A shallow, nonpolar patch ringed by charges asks two things of a binder: cover the greasy center and get along with the polar rim. On the FMN-dependent NADH:quinone oxidoreductase from Sphingomonas, this site was mostly helical, with alanines, leucines and an isoleucine set among acidic residues and arginines.

The target sequence was: MKLLHLDSSIMGEGSASRAISAAIVEQFRKTVPNLNVVYRDLAAEPIPHMTLDAFLKLEEGEDVEQFLNADVVVIGAGFYNFSIPSQLKAWIDRIAVKGKTFTYGESGPVGLAAGKRVIVALARGNVYGVGSLYAAYEHAETLLRSIFGFVGADVEVIVAEGLGRGEDARLAAIEGALAQARQLSQSSLAAVA

The starting design was a 63-residue minibinder: HRITLADFPPEEQLLIKHLMKIARMYARKSFRAAGIDPEENEEEFLDAADEVVMKLKDGEPIN

Here is the predicted structure of the unmutated complex.
């Protein structure tokens, strides 16, 4: 099994999304024999902003090939200005590629990444979940589900939110997300591995 | 008996690294909220942080 692990939080020390994504990967390491993990820190080694030259050469890019080669993609994402980190968006711009991860048929768009599993560790300072007061401002989870769903991947999201509402609330949210990460291999992954 | 990364299997060390940072931020703020300077009480501060690391790692309540 090949796993691609991405972190994108600009938070150095104390990043919740980095801890949760690491816990997801650790759970895969414990339960999947011969796991091959490739790690990228998109905040420490950022991908440049999209240019016309890069856009015209997307099919030649190494990022989309790395994405296609992975069976599982684990993504740590912070929440900035209602959406994902710009560092993660720059990577997404390199992996949503016509003819590689999606195409157009006679009945509209077709995803080409069927069978790929994408697991997102999403950290939010306030509460934006469905049914909350600020749910309409949530454009990170919804964007990631749309993008990876569009390319045909199976998407799961582990959320830790309310992280800015005091240290007790922060630890409880992280603890809850870590508990969810520990359960991933007990559901669907043990049947595949 | 201060915990270190080397106390854990290599596959756990990335997680432990982040949990140590999270736990120390929590312990520092908790000490300051109680009027206790973590720099003047470093051993007690680090002991409290190490306890939080293990509770987060093992899934025990933080109380």
């Amino acid at each position: 099994m090949k796993l691609l692990h991405l972190d994108s939080s600009i938070m150095g020390e104390g990043s919740a999304s980095r801890a949760i994504s690491a816990a997801i990967v650790e759970q895969f390491r414990k339960t999947v024999p011969n796991l091959n993990v490739v790690y990228r820190d998109l905040a420490a080694e950022p991908i440049p902003h999209m240019t016309l030259d890069a856009f015209l050469k997307l099919e030649e890019g190494e990022d989309v090939e790395q994405f296609l080669n992975a069976d599982v993609v684990v993504i740590g994402a912070g929440f900035y200005n209602f959406s994902i980190p710009s560092q993660l968006k720059a990577w997404i711009d390199r992996i949503a590629v016509k003819g590689k991860t999606f195409t157009y048929g006679e009945s509209g768009p077709v995803g080409l990444a069927a069978g790929k599993r994408v697991i997102v560790a999403l950290a939010r300072g306030n509460v934006y979940g469905v049914g909350s007061l600020y749910a309409a401002y949530e454009h990170a989870e919804t964007l990631l589900r749309s993008i990876f769903g569009f390319v045909g991947a199976d998407v799961e999201v582990i959320v830790a939110e309310g992280l800015g509402r005091g240290e007790d609330a922060r630890l409880a949210a992280i603890e809850g997300a870590l508990a969810q990460a520990r359960q991933l291999s007990q559901s669907s992954l043990a049947a595949v591995a | 008996h201060r915990i270190t990364l080397a106390d854990f299997p290599p596959e756990e060390q990335l997680l432990i690294k982040h949990l140590m940072k999270i736990a120390r931020m929590y312990a520092r703020k908790s000490f300051r909220a109680a009027g206790i300077d973590p720099e003047e009480n470093e051993e007690e501060f680090l002991d409290a942080a190490d306890e939080v690391v293990m509770k987060l790692k093992d899934g025990e309540p933080i109380n």

All structures and binding effects here were model predictions, and experiments might show otherwise.

The binder's first helix ran along the site, presenting Leu14, Leu15, His18, Ile22 and Tyr26, while Leu56 in its second helix and Ile62 in the following loop lay against target Leu171. Each step was compared with the working design, the best one up to that point.

The first step, I22V, ranked far worse. Binder Ile22 had reached from the first helix to target Gly14 and Ile174, and with valine the model could not place the binder reliably. Valine is just one carbon smaller, which suggested that the fit depended on isoleucine's full reach.

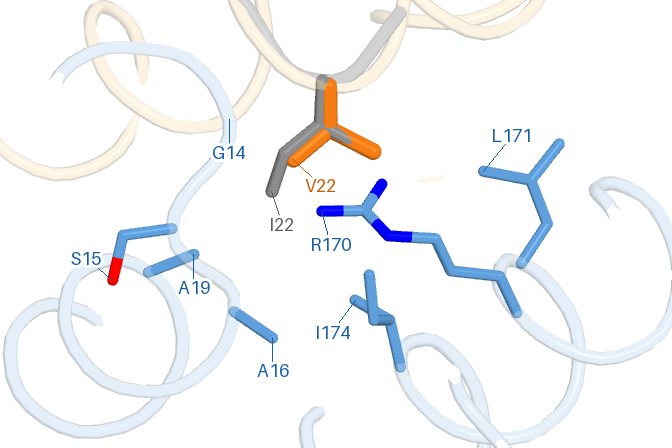
I22V is overlaid on the earlier pose, with the old side chain gray, the new one orange, and target residues, including Gly14 and Ile174, blue. The close-ups each come from a single predicted structure, whose polar contacts are dashed; the description keeps to bonds found in a majority of the models.

With E12N, predicted affinity decreased sharply. Binder Glu12 had rested against target Glu26, a pairing of like charges that looked unfavorable, yet the neutral variant had no dependable binding mode. The contacts did not explain this, though asparagine's weaker preference for helices may have mattered.

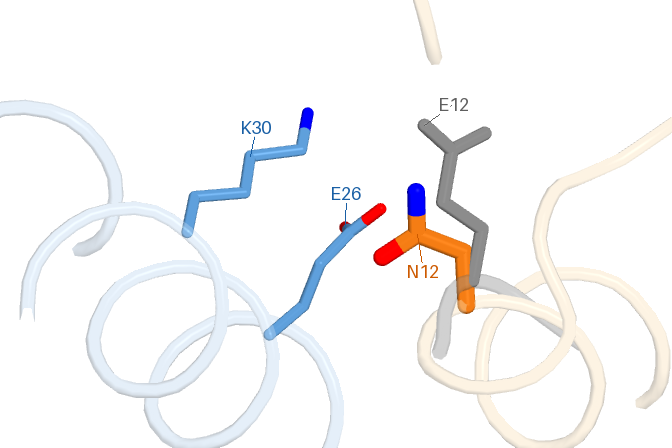
E12N is shown on the earlier pose beside target Glu26 and Lys30.

L19P made the design far less likely to bind, by the model. Binder Leu19 had only grazed target Ala19 and Leu178, so little direct contact was at stake. Proline, however, cannot donate a backbone hydrogen bond, and distortion of the first helix probably explained why no convincing complex emerged.

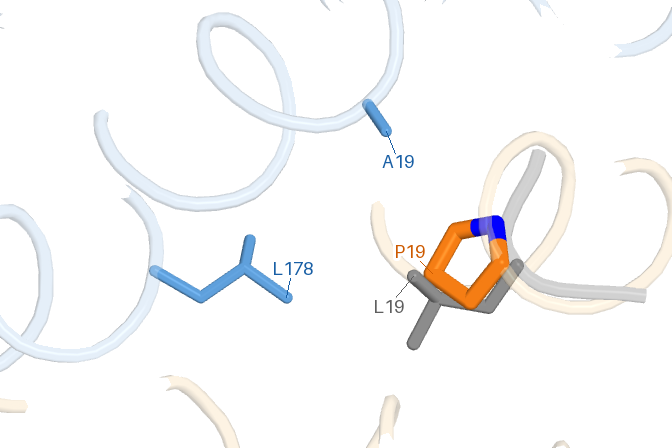
L19P is superimposed on the earlier pose near target Ala19 and Leu178.

In the second helix, L56F ranked worse. Binder Leu56 had nestled against target Leu171, Glu175 and Leu178, its backbone hydrogen-bonded to target Arg182. Phenylalanine kept all of this and also reached target Ile174. The extra contact brought no benefit, perhaps because a rigid ring suited this surface less well than a branched aliphatic chain.

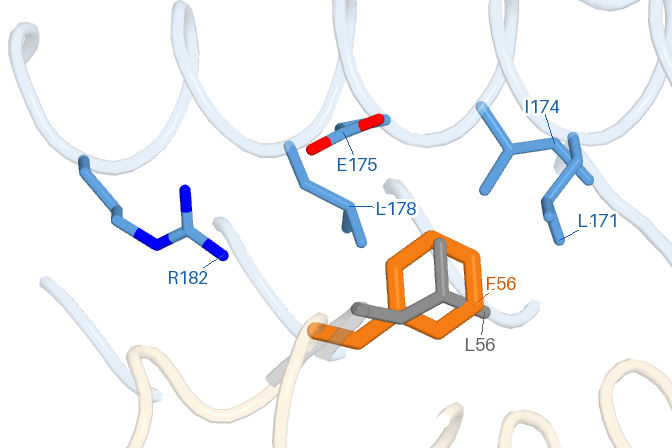
L56F appears with target Leu171, Ile174, Glu175, Leu178 and Arg182.

L14P brought a large decrease in predicted affinity. Binder Leu14 had covered target Ala22, and the variant's position on the target was uncertain. As at position 19, the likely cost was a proline interrupting the main binding helix.

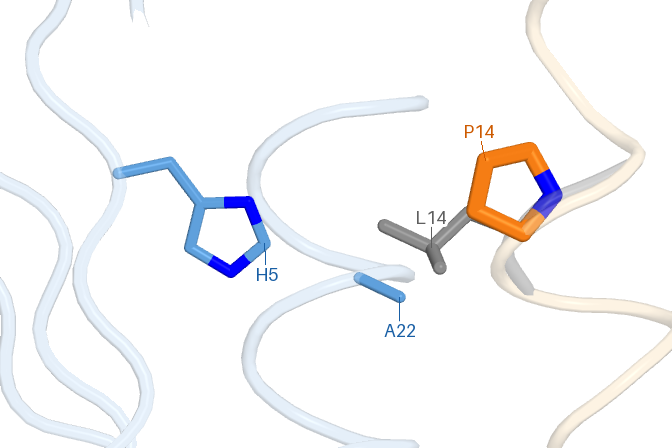
L14P is laid over the earlier pose with target His5 and Ala22.

The next step paired L56D with E60K and ranked far worse. Binder Leu56 had shielded target Leu171 and Leu178, whereas Glu60, in the binder's loop, had only brushed target Glu175. The variant gave no trustworthy structure of the complex. A carboxylate facing leucines was the likelier culprit, since burying a charge is costly, but the two edits were not separated.

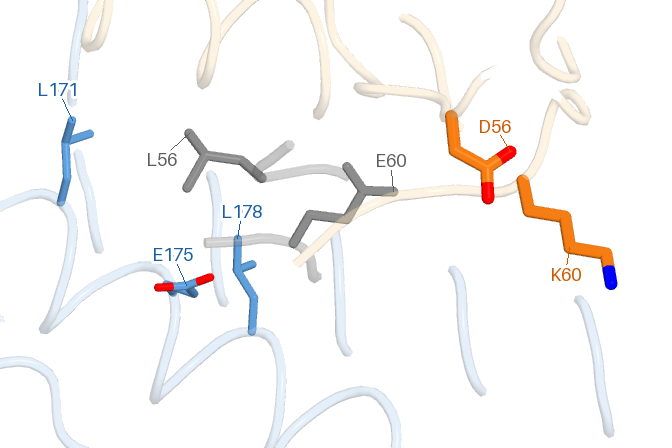
L56D and E60K are mapped onto the earlier pose near target Leu171, Glu175 and Leu178.

Together, L15Y and I62F left the design much less likely to bind, by the model. Binder Leu15 had fitted against target Ala22, Ala23 and Glu26, and binder Ile62 against target Leu171. Either aromatic ring might have been too bulky, but without a reliable placement or single edits, neither could be blamed alone.

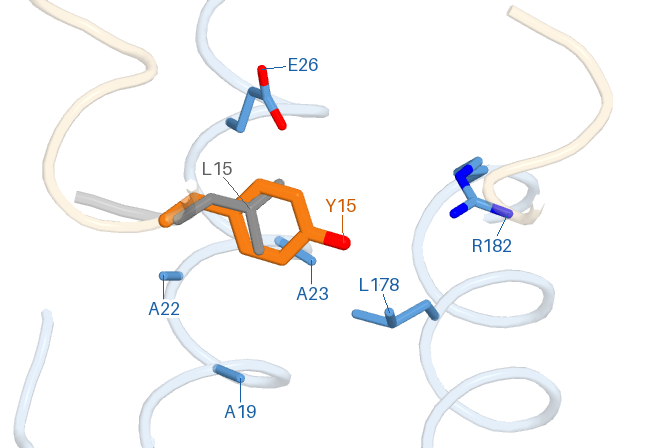
L15Y is shown on the earlier pose among target residues including Ala22, Ala23 and Glu26.

Combining E12T and D58W also ranked far worse. Binder Glu12 had touched target Glu26, while Asp58 in the second helix had no consistent partner, and the model could not settle on an arrangement for the variant. Threonine, like asparagine, is uncharged and a poorer helix former than glutamate, so the result fitted a preference for Glu12, although tryptophan could have contributed.

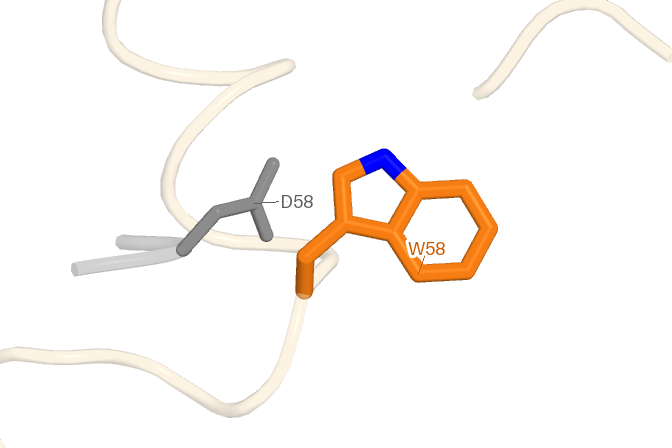
D58W is overlaid on the earlier pose, with no target residue near enough to draw.

With K57R, predicted affinity increased, and this variant became the working design. At this second-helix position, lysine and arginine alike made only glancing contact with target Arg182. The charge was unchanged too, so the interface offered no clear explanation.

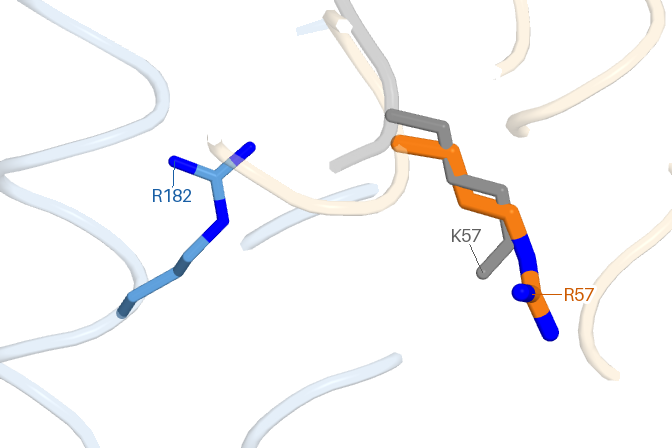
K57R appears beside target Arg182.

On that background, M25K ranked far worse. Binder Met25 had lightly touched target Glu167, and the lysine variant could not be positioned with any certainty. Lysine might have paired with that glutamate, but target Arg170 was also close, so repulsion or the loss of a nonpolar side chain may have outweighed any attraction.

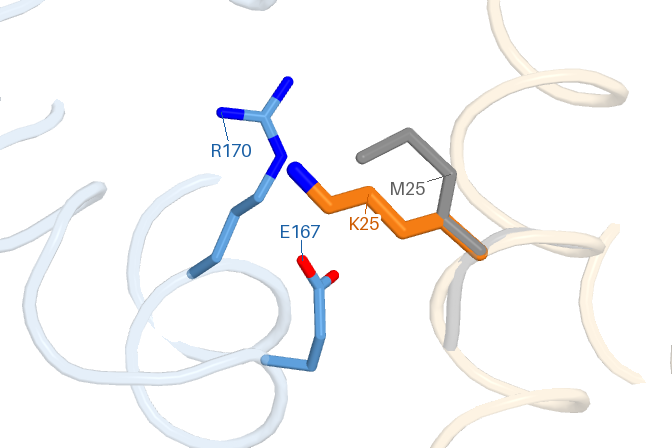
M25K is superimposed on the earlier pose with target Glu167 and Arg170.

K29H ranked far better and was carried forward. Binder Lys29, farther along the first helix, had formed a salt bridge with target Glu167 at the start, but in the working design it merely leaned on that residue. Histidine did likewise, while binder Tyr26 lost its contact with the same glutamate. A compact ring may have sat there more comfortably than a flexible lysine, though the contacts did not account for so large a gain.

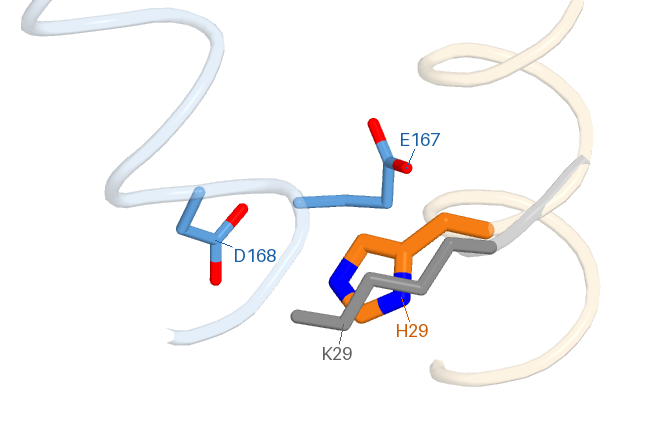
K29H is shown with target Glu167 and Asp168.

K21R with D58L left predicted affinity about the same, and neither edit was kept. Binder Arg21 preserved lysine's contacts with Glu13 and Gly14 in a target loop and added a salt bridge to Glu13. Binder Leu58 gave up aspartate's faint contact with target Arg182. Exposed salt bridges often yield little because water competes for both partners, but the two edits could also have offset each other.

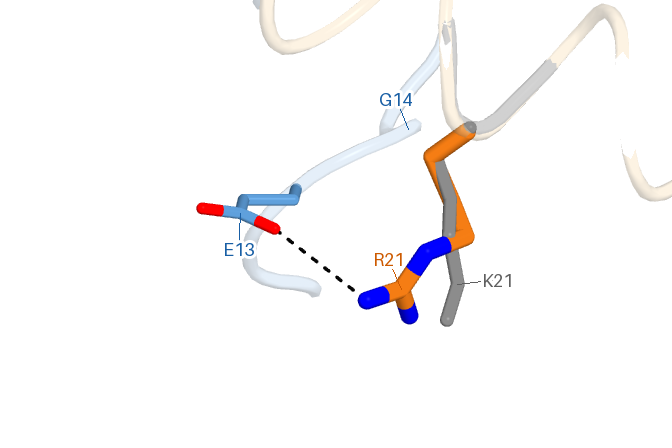
K21R appears next to target Glu13 and Gly14.

K21G and A33K together made the design more likely to bind, by the model, and both entered the working design. Binder Gly21 retained little of lysine's contact with target Glu13 and Gly14, while binder Lys33 formed a salt bridge with target Asp168 where alanine had made no lasting contact. Binder Tyr26 also returned to target Glu167. Elsewhere, binder Leu14 left target Ala22, binder Lys17 left target Glu13, and binder His18 lost a hydrogen bond to the backbone of target Gly14. The helix seemed to have shifted its hold toward the acidic Glu167 and Asp168, but neither edit could be credited alone.

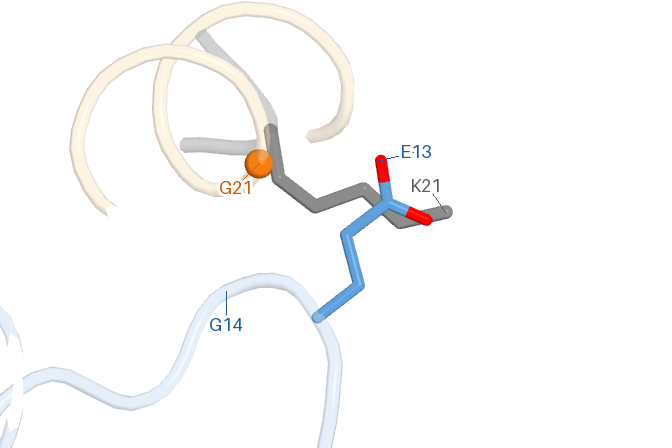
K21G is shown beside target Glu13 and Gly14.

Y26N decreased predicted affinity. Binder Tyr26 had spanned target Glu167 and Leu171. Asparagine stayed against Glu167 and hydrogen-bonded to it but no longer reached the leucine, and the salt bridge from binder Lys33 to target Asp168 disappeared. The new hydrogen bond apparently did not repay those losses.

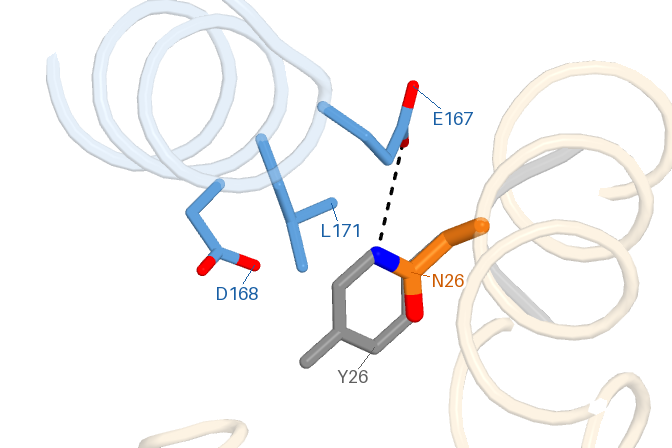
Y26N appears with target Glu167, Asp168 and Leu171.

D58V ranked about level with the working design and was not retained. Valine, like aspartate, only skimmed target Arg182, while binder Met25 gained a contact with target Glu167. Position 58 seemed to contribute little directly to the interface.

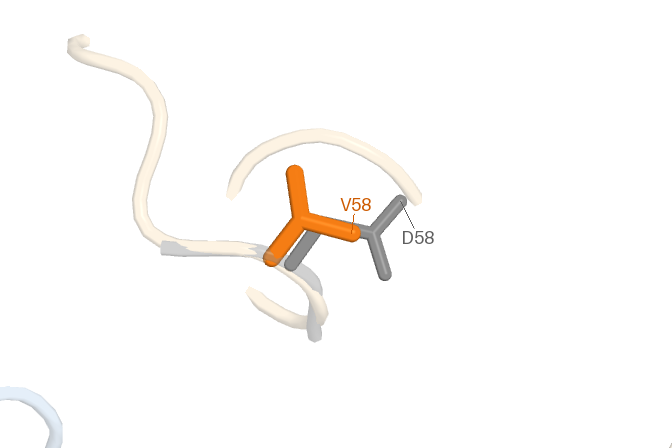
D58V is shown with no target residue close enough to draw.

The best design overall carried K21G, K29H, A33K and K57R. It ranked far better than the start, and its interface was predicted with confidence.

Its sequence was: HRITLADFPPEEQLLIKHLMGIARMYARHSFRKAGIDPEENEEEFLDAADEVVMKLRDGEPIN

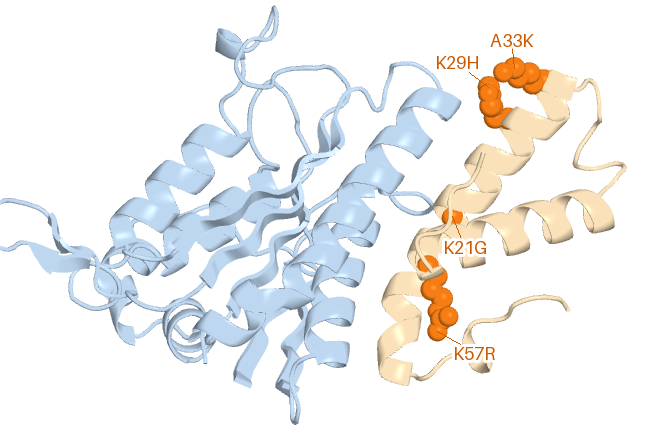
The whole final complex is shown with the target pale blue, the binder pale orange, and side chains that differ from the start as orange spheres.

Against this target, the predictions favored an unbroken first helix and aliphatic side chains at the center: binder Leu15 over target Ala22 and Ala23, binder Ile22 against target Gly14 and Ile174, and binder Leu56 on target Leu171 and Leu178, supported by binder Ile62. Near target Glu167 and Asp168, they favored a tyrosine at binder position 26 that also reached target Leu171, histidine at 29, and lysine at 33, the last tested only alongside glycine at 21. They also preferred Glu12, Met25 and Arg57 in the binder, for reasons the contacts left unclear. They weighed against proline in the binding helix, smaller side chains at 22 or 26, lysine at 25 and phenylalanine at 56, and, on the weaker evidence of paired edits, against a negative charge at 56 or aromatic rings at 15 and 62.